The target is UPF0102 protein AN396_10760 from an unclassified Candidatus Epulonipiscium.

Target sequence: MQERKTSVEIGKYYEDVAAQFLIDKGYTILKRNYRKKYEGEIDIICQRDDNIVFVEVKYRKSVRYGFPREFITYKKQNRIITVSKYYMMEEYNYDAVYTYDVIEICNDNINHIENAFFGG

Starting antibody Fv, numbered sequentially along each chain: VH: QVQLQQSGSELVRPGASVKLSCKASGYDFTYYNIHWVKQRPGQGLEWIGTIIPYLGSTYYDEKFKNKATLTVDTSSSTAFMQLSSLTSEDSAVYFCTRTPVYSVNNNGLQYWGQGTLVTVSA VL: QAVVTQESALTTSPGETVTLTCRSSTGADVRDFLVNWVQEKPDHFFTGLIGDTSNRLPGVPARFSGSLIGHKAALTITGAQTEDESVYFCALRQDGLAVFGGGTKLTVL

Predicted starting complex, target first:
Amino acid sequence: MQERKTSVEIGKYYEDVAAQFLIDKGYTILKRNYRKKYEGEIDIICQRDDNIVFVEVKYRKSVRYGFPREFITYKKQNRIITVSKYYMMEEYNYDAVYTYDVIEICNDNINHIENAFFGG
Amino acid sequence: QVQLQQSGSELVRPGASVKLSCKASGYDFTYYNIHWVKQRPGQGLEWIGTIIPYLGSTYYDEKFKNKATLTVDTSSSTAFMQLSSLTSEDSAVYFCTRTPVYSVNNNGLQYWGQGTLVTVSA
Amino acid sequence: QAVVTQESALTTSPGETVTLTCRSSTGADVRDFLVNWVQEKPDHFFTGLIGDTSNRLPGVPARFSGSLIGHKAALTITGAQTEDESVYFCALRQDGLAVFGGGTKLTVL
Repeated sequence: MQERKTSVEIGKYYEDVAAQFLIDKGYTILKRNYRKKYEGEIDIICQRDDNIVFVEVKYRKSVRYGFPREFITYKKQNRIITVSKYYMMEEYNYDAVYTYDVIEICNDNINHIENAFFGG
Repeated sequence: QVQLQQSGSELVRPGASVKLSCKASGYDFTYYNIHWVKQRPGQGLEWIGTIIPYLGSTYYDEKFKNKATLTVDTSSSTAFMQLSSLTSEDSAVYFCTRTPVYSVNNNGLQYWGQGTLVTVSA
Repeated sequence: QAVVTQESALTTSPGETVTLTCRSSTGADVRDFLVNWVQEKPDHFFTGLIGDTSNRLPGVPARFSGSLIGHKAALTITGAQTEDESVYFCALRQDGLAVFGGGTKLTVL
């Protein structure tokens, strides 16, 4: 196999699947792959009603390893929280209710974990 | 009734382009990916690419990245594939088929269009 | 990219049990894929039979079953009928990609 962009394309695919899933649940996608240099990146930022949701997408290859329930390290959580605060400052949403969710995907199966961790 | 209705056969010259259509009915178009598949006489099936309808995101086999362009019109529940710079190697029957974007009913690849014959002739 | 291998042709008789197989010839484990089985009848009439290794799709006759046998995916027709004479393709799907096998021509005599 000669394509070294396969892992990037796989990640993009699963983020698209997660985005479609959120849209079907009534969320509006506000931003994808929001990046702050040296701080980190948030995969999907979306909204339903007045709730802003910062979403981390996790995926794995096969159901034979069981459905993924991956722990997000405190380091990763802190990066997501830091980047989310930059987003809220830039978009002037100081009073918005916001949560941190995880979407776990294995093949076509999705598990949406709402309020997976807290930022403050 | 789930149906994928494809456009009629095409006779085209080398170097030209052609745009094929696949109109979906009987289901919510936005819940399923549309795949395009090529079949030449006496040969198996080749996956060309896939499109996620609401996002317009496309994924192609490397062989077809510079050959095929996939688009959708969600308001008409229609998927399109444009084939460019046609050569005799592009003469084939082209099919559309669907799979769920994520697992809902697990009925992927059950329904196929009837195929569109493309003949590239000098 | 995975290469998918199927028997090129098999012959059976009405009432017999026949098994078609599908494997990745590049060494990938078929258990890592969503395995689909598709039937092609004359004049390019395609319909799906199996949607996820063993999941029989709606309306598909009970004589068709999908399974894993070792490192291969299998389509078994229990009590083959003359209308089962067709070409059968397997597809290995993963990560939004799909690869088809070359197809197995089943003759029912």

All structures and binding effects described here are predicted by computer, not measured in a laboratory.

## Round 1: heavy 54 and 59

What happens when two CDR-H2 tyrosines are replaced through heavy Y54S and Y59E?

Result: Predicted affinity is far lower, and the starting design remains the template. Heavy Tyr54 rests against target Ile23, while heavy Tyr59 hydrogen-bonds to target Lys12 and Asp16 and lies against Tyr13. The variant cannot be placed reliably, so its contacts are unknown. Losing both rings and putting a negative charge near target Asp16 are plausible causes.

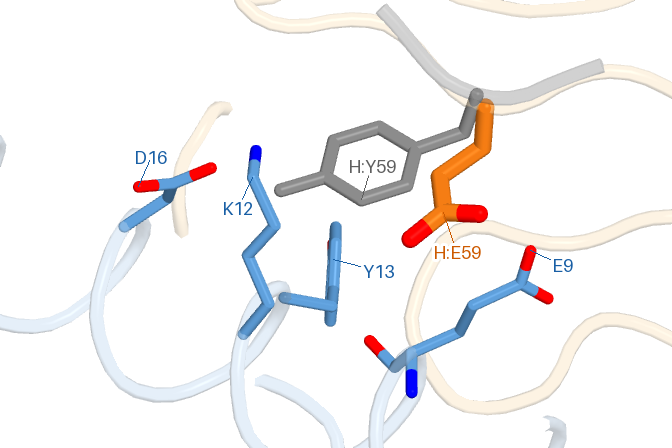
Heavy Y59E, laid onto the earlier pose, is shown near target Glu9, Lys12, Tyr13 and Asp16, with the old side chain gray, the new one orange and target residues blue. In every panel, a dashed line is a polar contact in that particular model; only those that persist from model to model count as bonds in the text.

## Round 2: heavy 30 and 103

How do heavy T30I in CDR-H1 and S103A in CDR-H3, each removing a hydroxyl, affect binding?

Result: The pair is expected to enhance affinity and enters the template. Heavy Ile30 only grazes target Gln20, to which Thr30 makes a backbone hydrogen bond. Heavy Ala103 keeps serine's backbone bond to target Asp108 and its packing against Asp108 and Asn109. These contacts do not explain the gain.

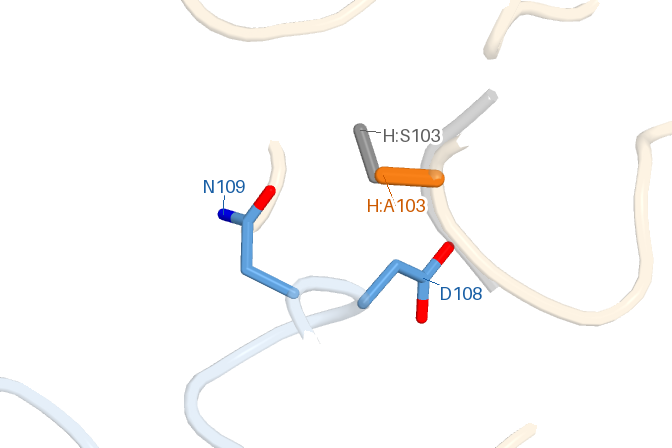
Heavy S103A is shown with target Asp108 and Asn109.

## Round 3: light 29 and 34

What do light D29W and L34S do in CDR-L1?

Result: Predicted affinity is about the same, so the template stays. Light Trp29 loses aspartate's salt bridge and packing with target Arg64, and light Arg31 loses its packing there too. Light Ser34 merely brushes target Asn107, whereas leucine covers Asn107 and Asp108. New packing by heavy Ile52 and Tyr59 on target Asp16 may compensate, or these loop contacts may matter little.

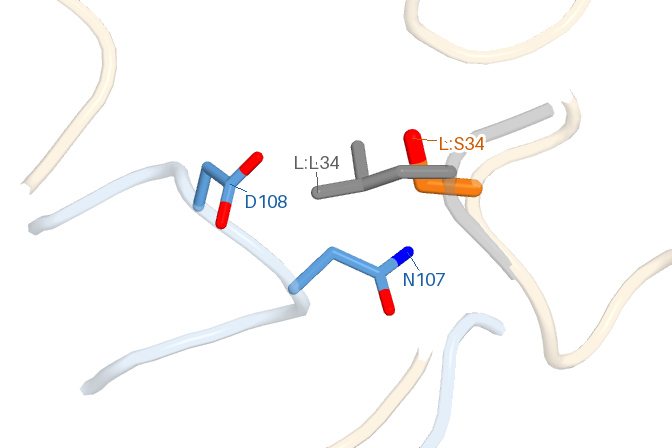
Light L34S is shown with target Asn107 and Asp108.

## Round 4: heavy 30 and 31

How does CDR-H1 respond to heavy I30V and Y31K?

Result: This variant is predicted to bind more tightly and becomes the template. Heavy Val30, like isoleucine, hardly reaches target Gln20. Heavy Lys31 takes over tyrosine's packing against target Asp24, and heavy Ile52 gains contact with Asp16. A positive side chain plausibly suits acidic Asp24, but no salt bridge appears, and neither edit is tested alone.

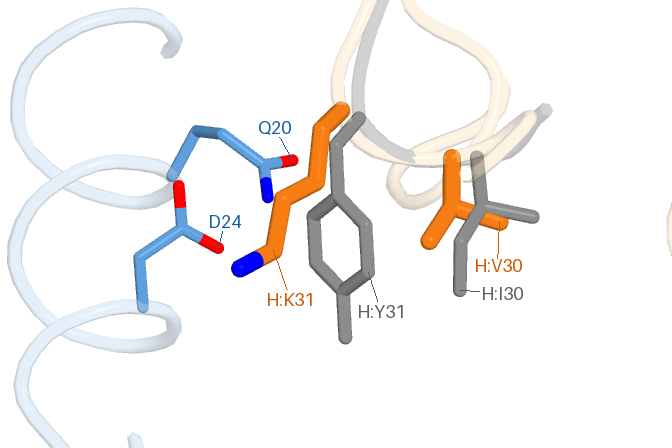
Heavy Y31K and I30V are shown with target Gln20 and Asp24.

## Round 5: light 96

What follows from adding a ring to CDR-L3 with light G96Y?

Result: The edit is expected neither to help nor to hurt, and is dropped. Glycine scarcely meets target Tyr13, whereas tyrosine lies against Glu9, Ile10 and Tyr13 and hydrogen-bonds to Glu9. Heavy Asn33 gains a hydrogen bond to target Tyr13, but heavy Tyr59 loses one to Lys12. Extra contact need not bring a net gain.

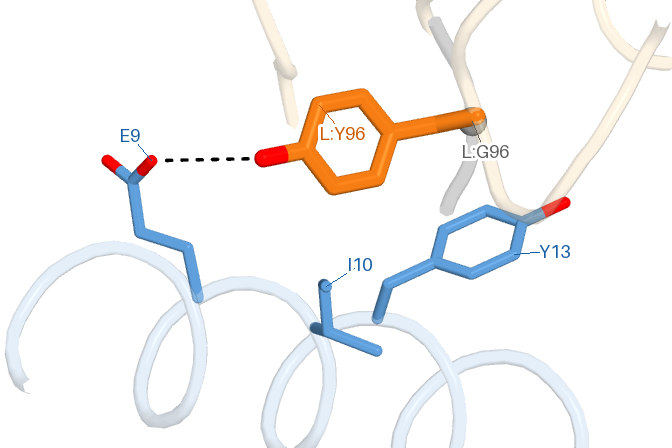
Light G96Y is shown with target Glu9, Ile10 and Tyr13.

## Round 6: heavy 54

What is the effect of trading a ring for a branched side chain with heavy Y54L?

Result: The variant outperforms the template in silico and replaces it. Heavy Leu54 keeps tyrosine's contact with target Ile23 and adds Gln20. Elsewhere, heavy Asn33 hydrogen-bonds to target Tyr13 and heavy Glu62 settles against Glu3. This single edit earns the credit, perhaps because a compact nonpolar side chain fits this turn of the helix better than a flat ring.

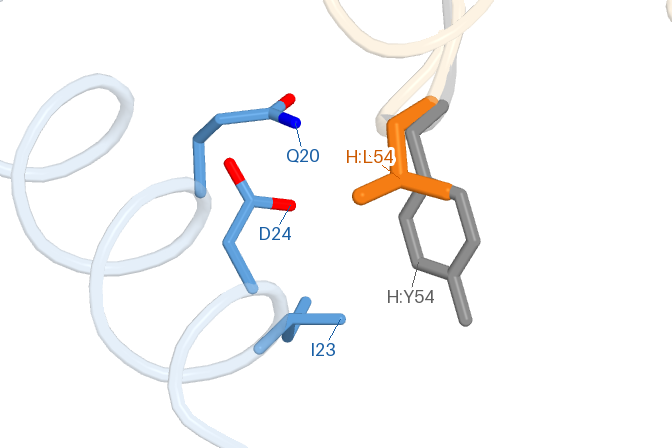
Heavy Y54L is shown with target Gln20, Ile23 and Asp24.

## Round 7: heavy 102 and light 95

How do heavy Y102I in CDR-H3 and light D95N in CDR-L3 fare?

Result: Together they are expected to reduce affinity, and neither is kept. Heavy Ile102 retains tyrosine's packing on target Gln20, Phe21 and Ile110 and adds Val17, but loses the hydrogen bond and packing with Asp24. Light Asn95 still lies against target Ile10 and Tyr14, without aspartate's hydrogen bonds to Lys5 and Tyr14. Heavy Ala103 also loses its backbone bond to target Asp108. Lost polar anchors in either loop could be responsible.

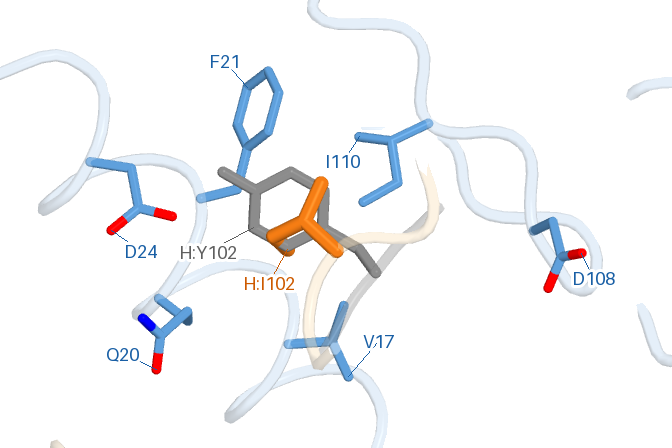
Heavy Y102I is shown with target Val17, Gln20, Phe21, Asp24, Asp108 and Ile110.

## Round 8: light 31 and 99

What comes of light R31S in CDR-L1 and V99T in CDR-L3?

Result: Predicted affinity holds steady, as does the template. Light Ser31 hydrogen-bonds to target Arg64, replacing an arginine that presses against that like charge. Light Thr99 grazes target Arg4, where valine has no stable contact, and heavy Asp61 gains a salt bridge to Arg4. Losses, including light Asp32's hydrogen bond to target Ser62, may offset these gains.

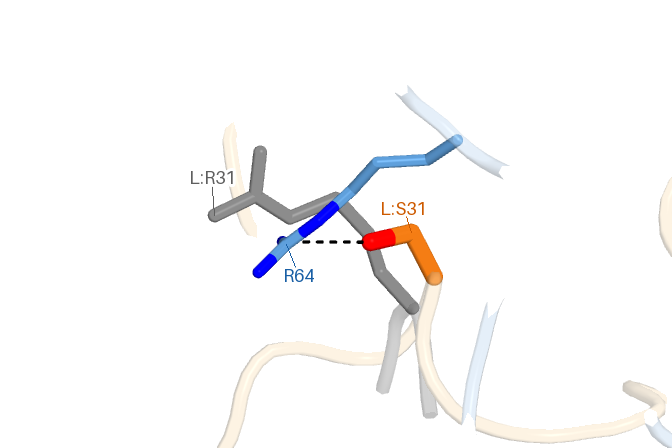
Light R31S is shown with target Arg64.

## Round 9: light 29 and 31

Does CDR-L1 behave differently with light D29E and R31W?

Result: The variant performs about as well as the template in silico and is set aside. Light Glu29 gives up aspartate's contact with target Arg64, and light Trp31 only skims it. Light Asp32 loses its salt bridge to Arg64 and hydrogen bond to target Ser62. Relief of the arginine repulsion may balance this, or the patch may contribute little.

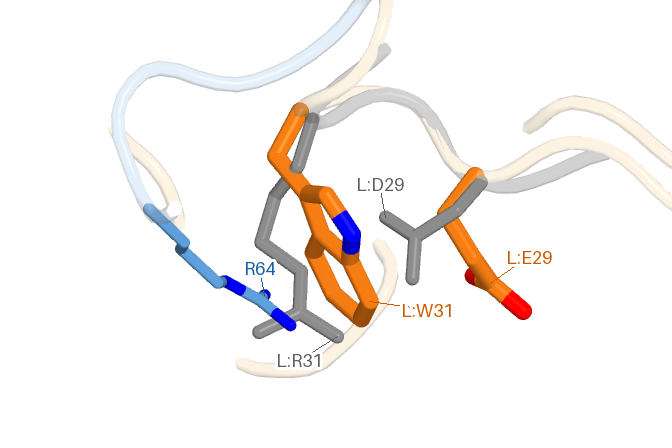
Light R31W and D29E are shown with target Arg64.

## Round 10: heavy 57 and 102

What do two asparagines, heavy S57N in CDR-H2 and Y102N in CDR-H3, bring?

Result: The pair is expected to hurt greatly and is discarded. In the template, heavy Ser57 hydrogen-bonds to target Asp16, and heavy Tyr102 spans Gln20, Phe21, Asp24 and Ile110. No trustworthy pose emerges for the variant. Small, polar asparagine probably covers Phe21 and Ile110 poorly, though disruption at Asp16 could also matter.

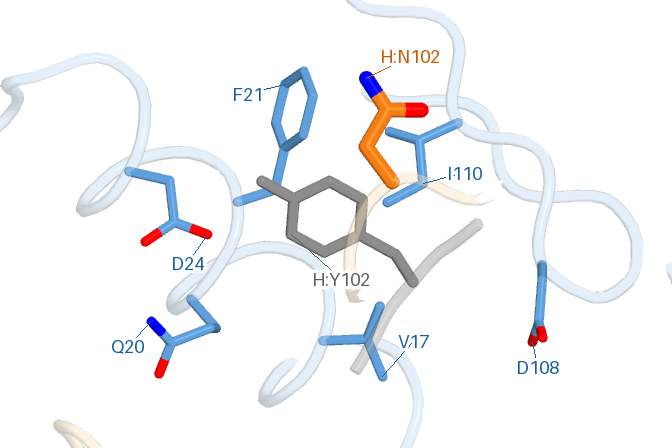
Heavy Y102N is shown with target Val17, Gln20, Phe21, Asp24, Asp108 and Ile110.

## Round 11: heavy 31 and light 96

How does heavy K31T combine with light G96L?

Result: This design is predicted to bind more weakly, so the template stands. Heavy Thr31 lacks lysine's charge and reach, only brushing target Gln20 and Asp24. Light Leu96 adds packing on target Glu9 and Tyr13, but hydrogen bonds from heavy Asn33 to Tyr13 and the light Asp95 backbone to Tyr14 disappear. Since light 96 tolerates tyrosine in round 5, suspicion leans toward K31T, without proof.

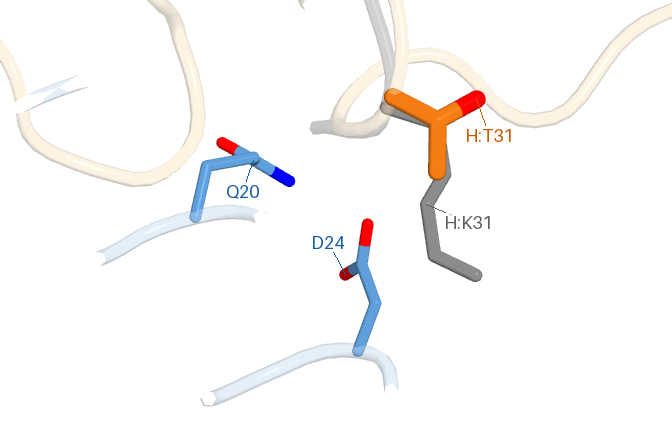
Heavy K31T is shown with target Gln20 and Asp24.

## Round 12: heavy 52 and light 97

What changes with heavy I52M in CDR-H2 and light L97V in CDR-L3?

Result: Predicted affinity is essentially unchanged, and neither edit carries forward. Heavy Met52 keeps isoleucine's contact with target Asp16 but trades Tyr13 for Val17. The shorter light Val97 leaves target Lys5, and heavy Tyr59 loses its hydrogen bonds to Lys12. Both edited sites seem to accept another nonpolar shape.

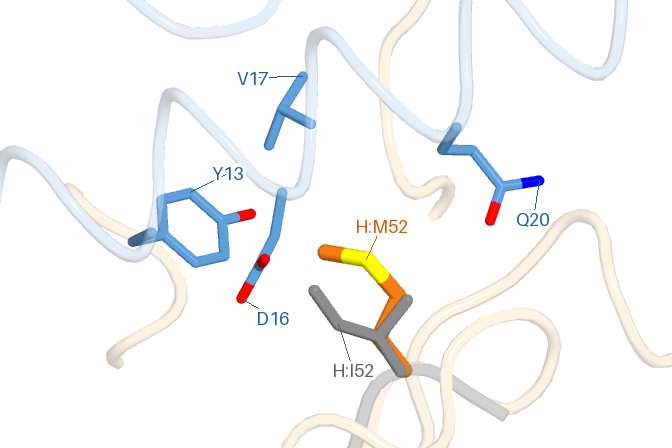
Heavy I52M is shown with target Tyr13, Asp16, Val17 and Gln20.

## Round 13: heavy 103

What does restoring serine with heavy A103S do?

Result: No clear change in affinity is expected, so alanine stays. Heavy Ser103 keeps the backbone bond and packing with target Asp108, though not the contact with Asn109. The backbone seems to do the work here, which hints that round 2's gain owes more to T30I.

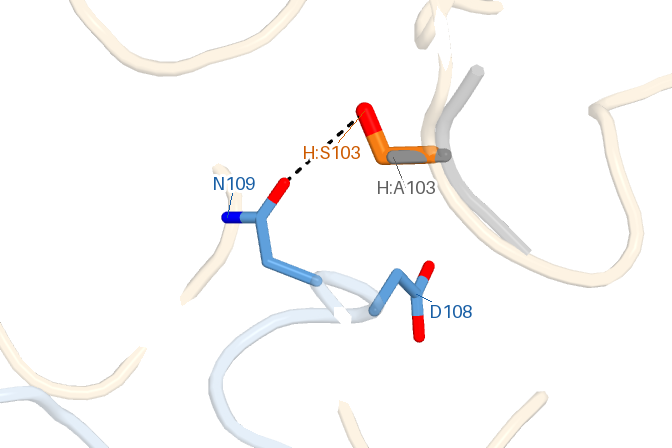
Heavy A103S is shown with target Asp108 and Asn109.

## Round 14: heavy 31 and 54

How do the aromatic edits heavy K31Y and L54F compare with the template?

Result: They underperform by a wide margin in silico and are dropped. Heavy Tyr31 still meets target Asp24, and heavy Phe54 still meets Gln20 and Ile23. However, heavy Val30 loses its backbone bond to Gln20, and heavy Asn33 and Ile52 lose their contacts with target Tyr13. The rings may shift both loops, although earlier templates accommodate tyrosines at both sites.

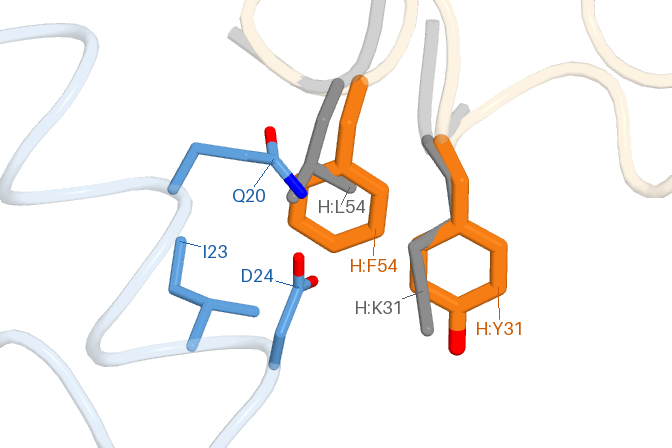
Heavy L54F and K31Y are shown with target Gln20, Ile23 and Asp24.

## The best design

The round 6 template is best overall, carrying heavy T30V, Y31K, Y54L and S103A. Its predicted affinity is far higher than the starting design's, and its interface is modelled with confidence.

Its sequence is: VH: QVQLQQSGSELVRPGASVKLSCKASGYDFVKYNIHWVKQRPGQGLEWIGTIIPLLGSTYYDEKFKNKATLTVDTSSSTAFMQLSSLTSEDSAVYFCTRTPVYAVNNNGLQYWGQGTLVTVSA VL: QAVVTQESALTTSPGETVTLTCRSSTGADVRDFLVNWVQEKPDHFFTGLIGDTSNRLPGVPARFSGSLIGHKAALTITGAQTEDESVYFCALRQDGLAVFGGGTKLTVL

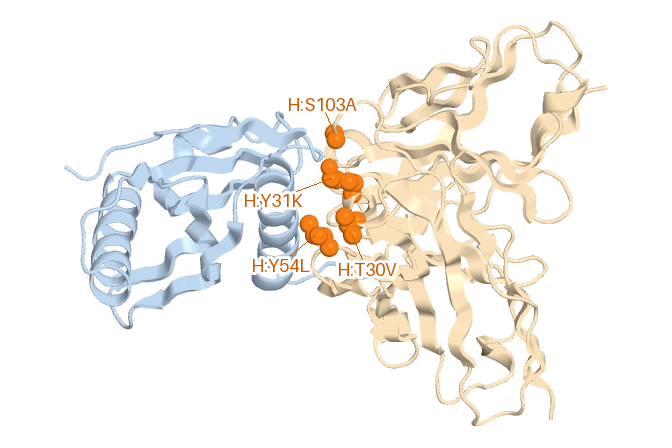
The whole final complex is shown with the target pale blue, the binder pale orange and side chains that differ from the start as orange spheres.

## What does this target want?

The predictions favor a heavy chain fitted along the target helix from Lys12 to Asp24. The clearest preference is leucine at heavy 54, against target Gln20 and Ile23. Paired edits support valine at heavy 30 and lysine at heavy 31, beside target Asp24. Heavy 103 can be alanine or serine, with its backbone bonded to target Asp108.

They also favor keeping heavy Tyr102, which both covers target Phe21 and Ile110 and bonds to Asp24, along with heavy Ser57 and Tyr59 at target Asp16, and light Asp95 at target Tyr14. Each is changed only in a pair, so its own share is uncertain.

Changes to avoid are stripping those anchors, shortening heavy 31 to threonine, and putting rings at heavy 31 and 54 together. Reworking CDR-L1 around target Arg64 or enlarging light 96 brings no predicted gain.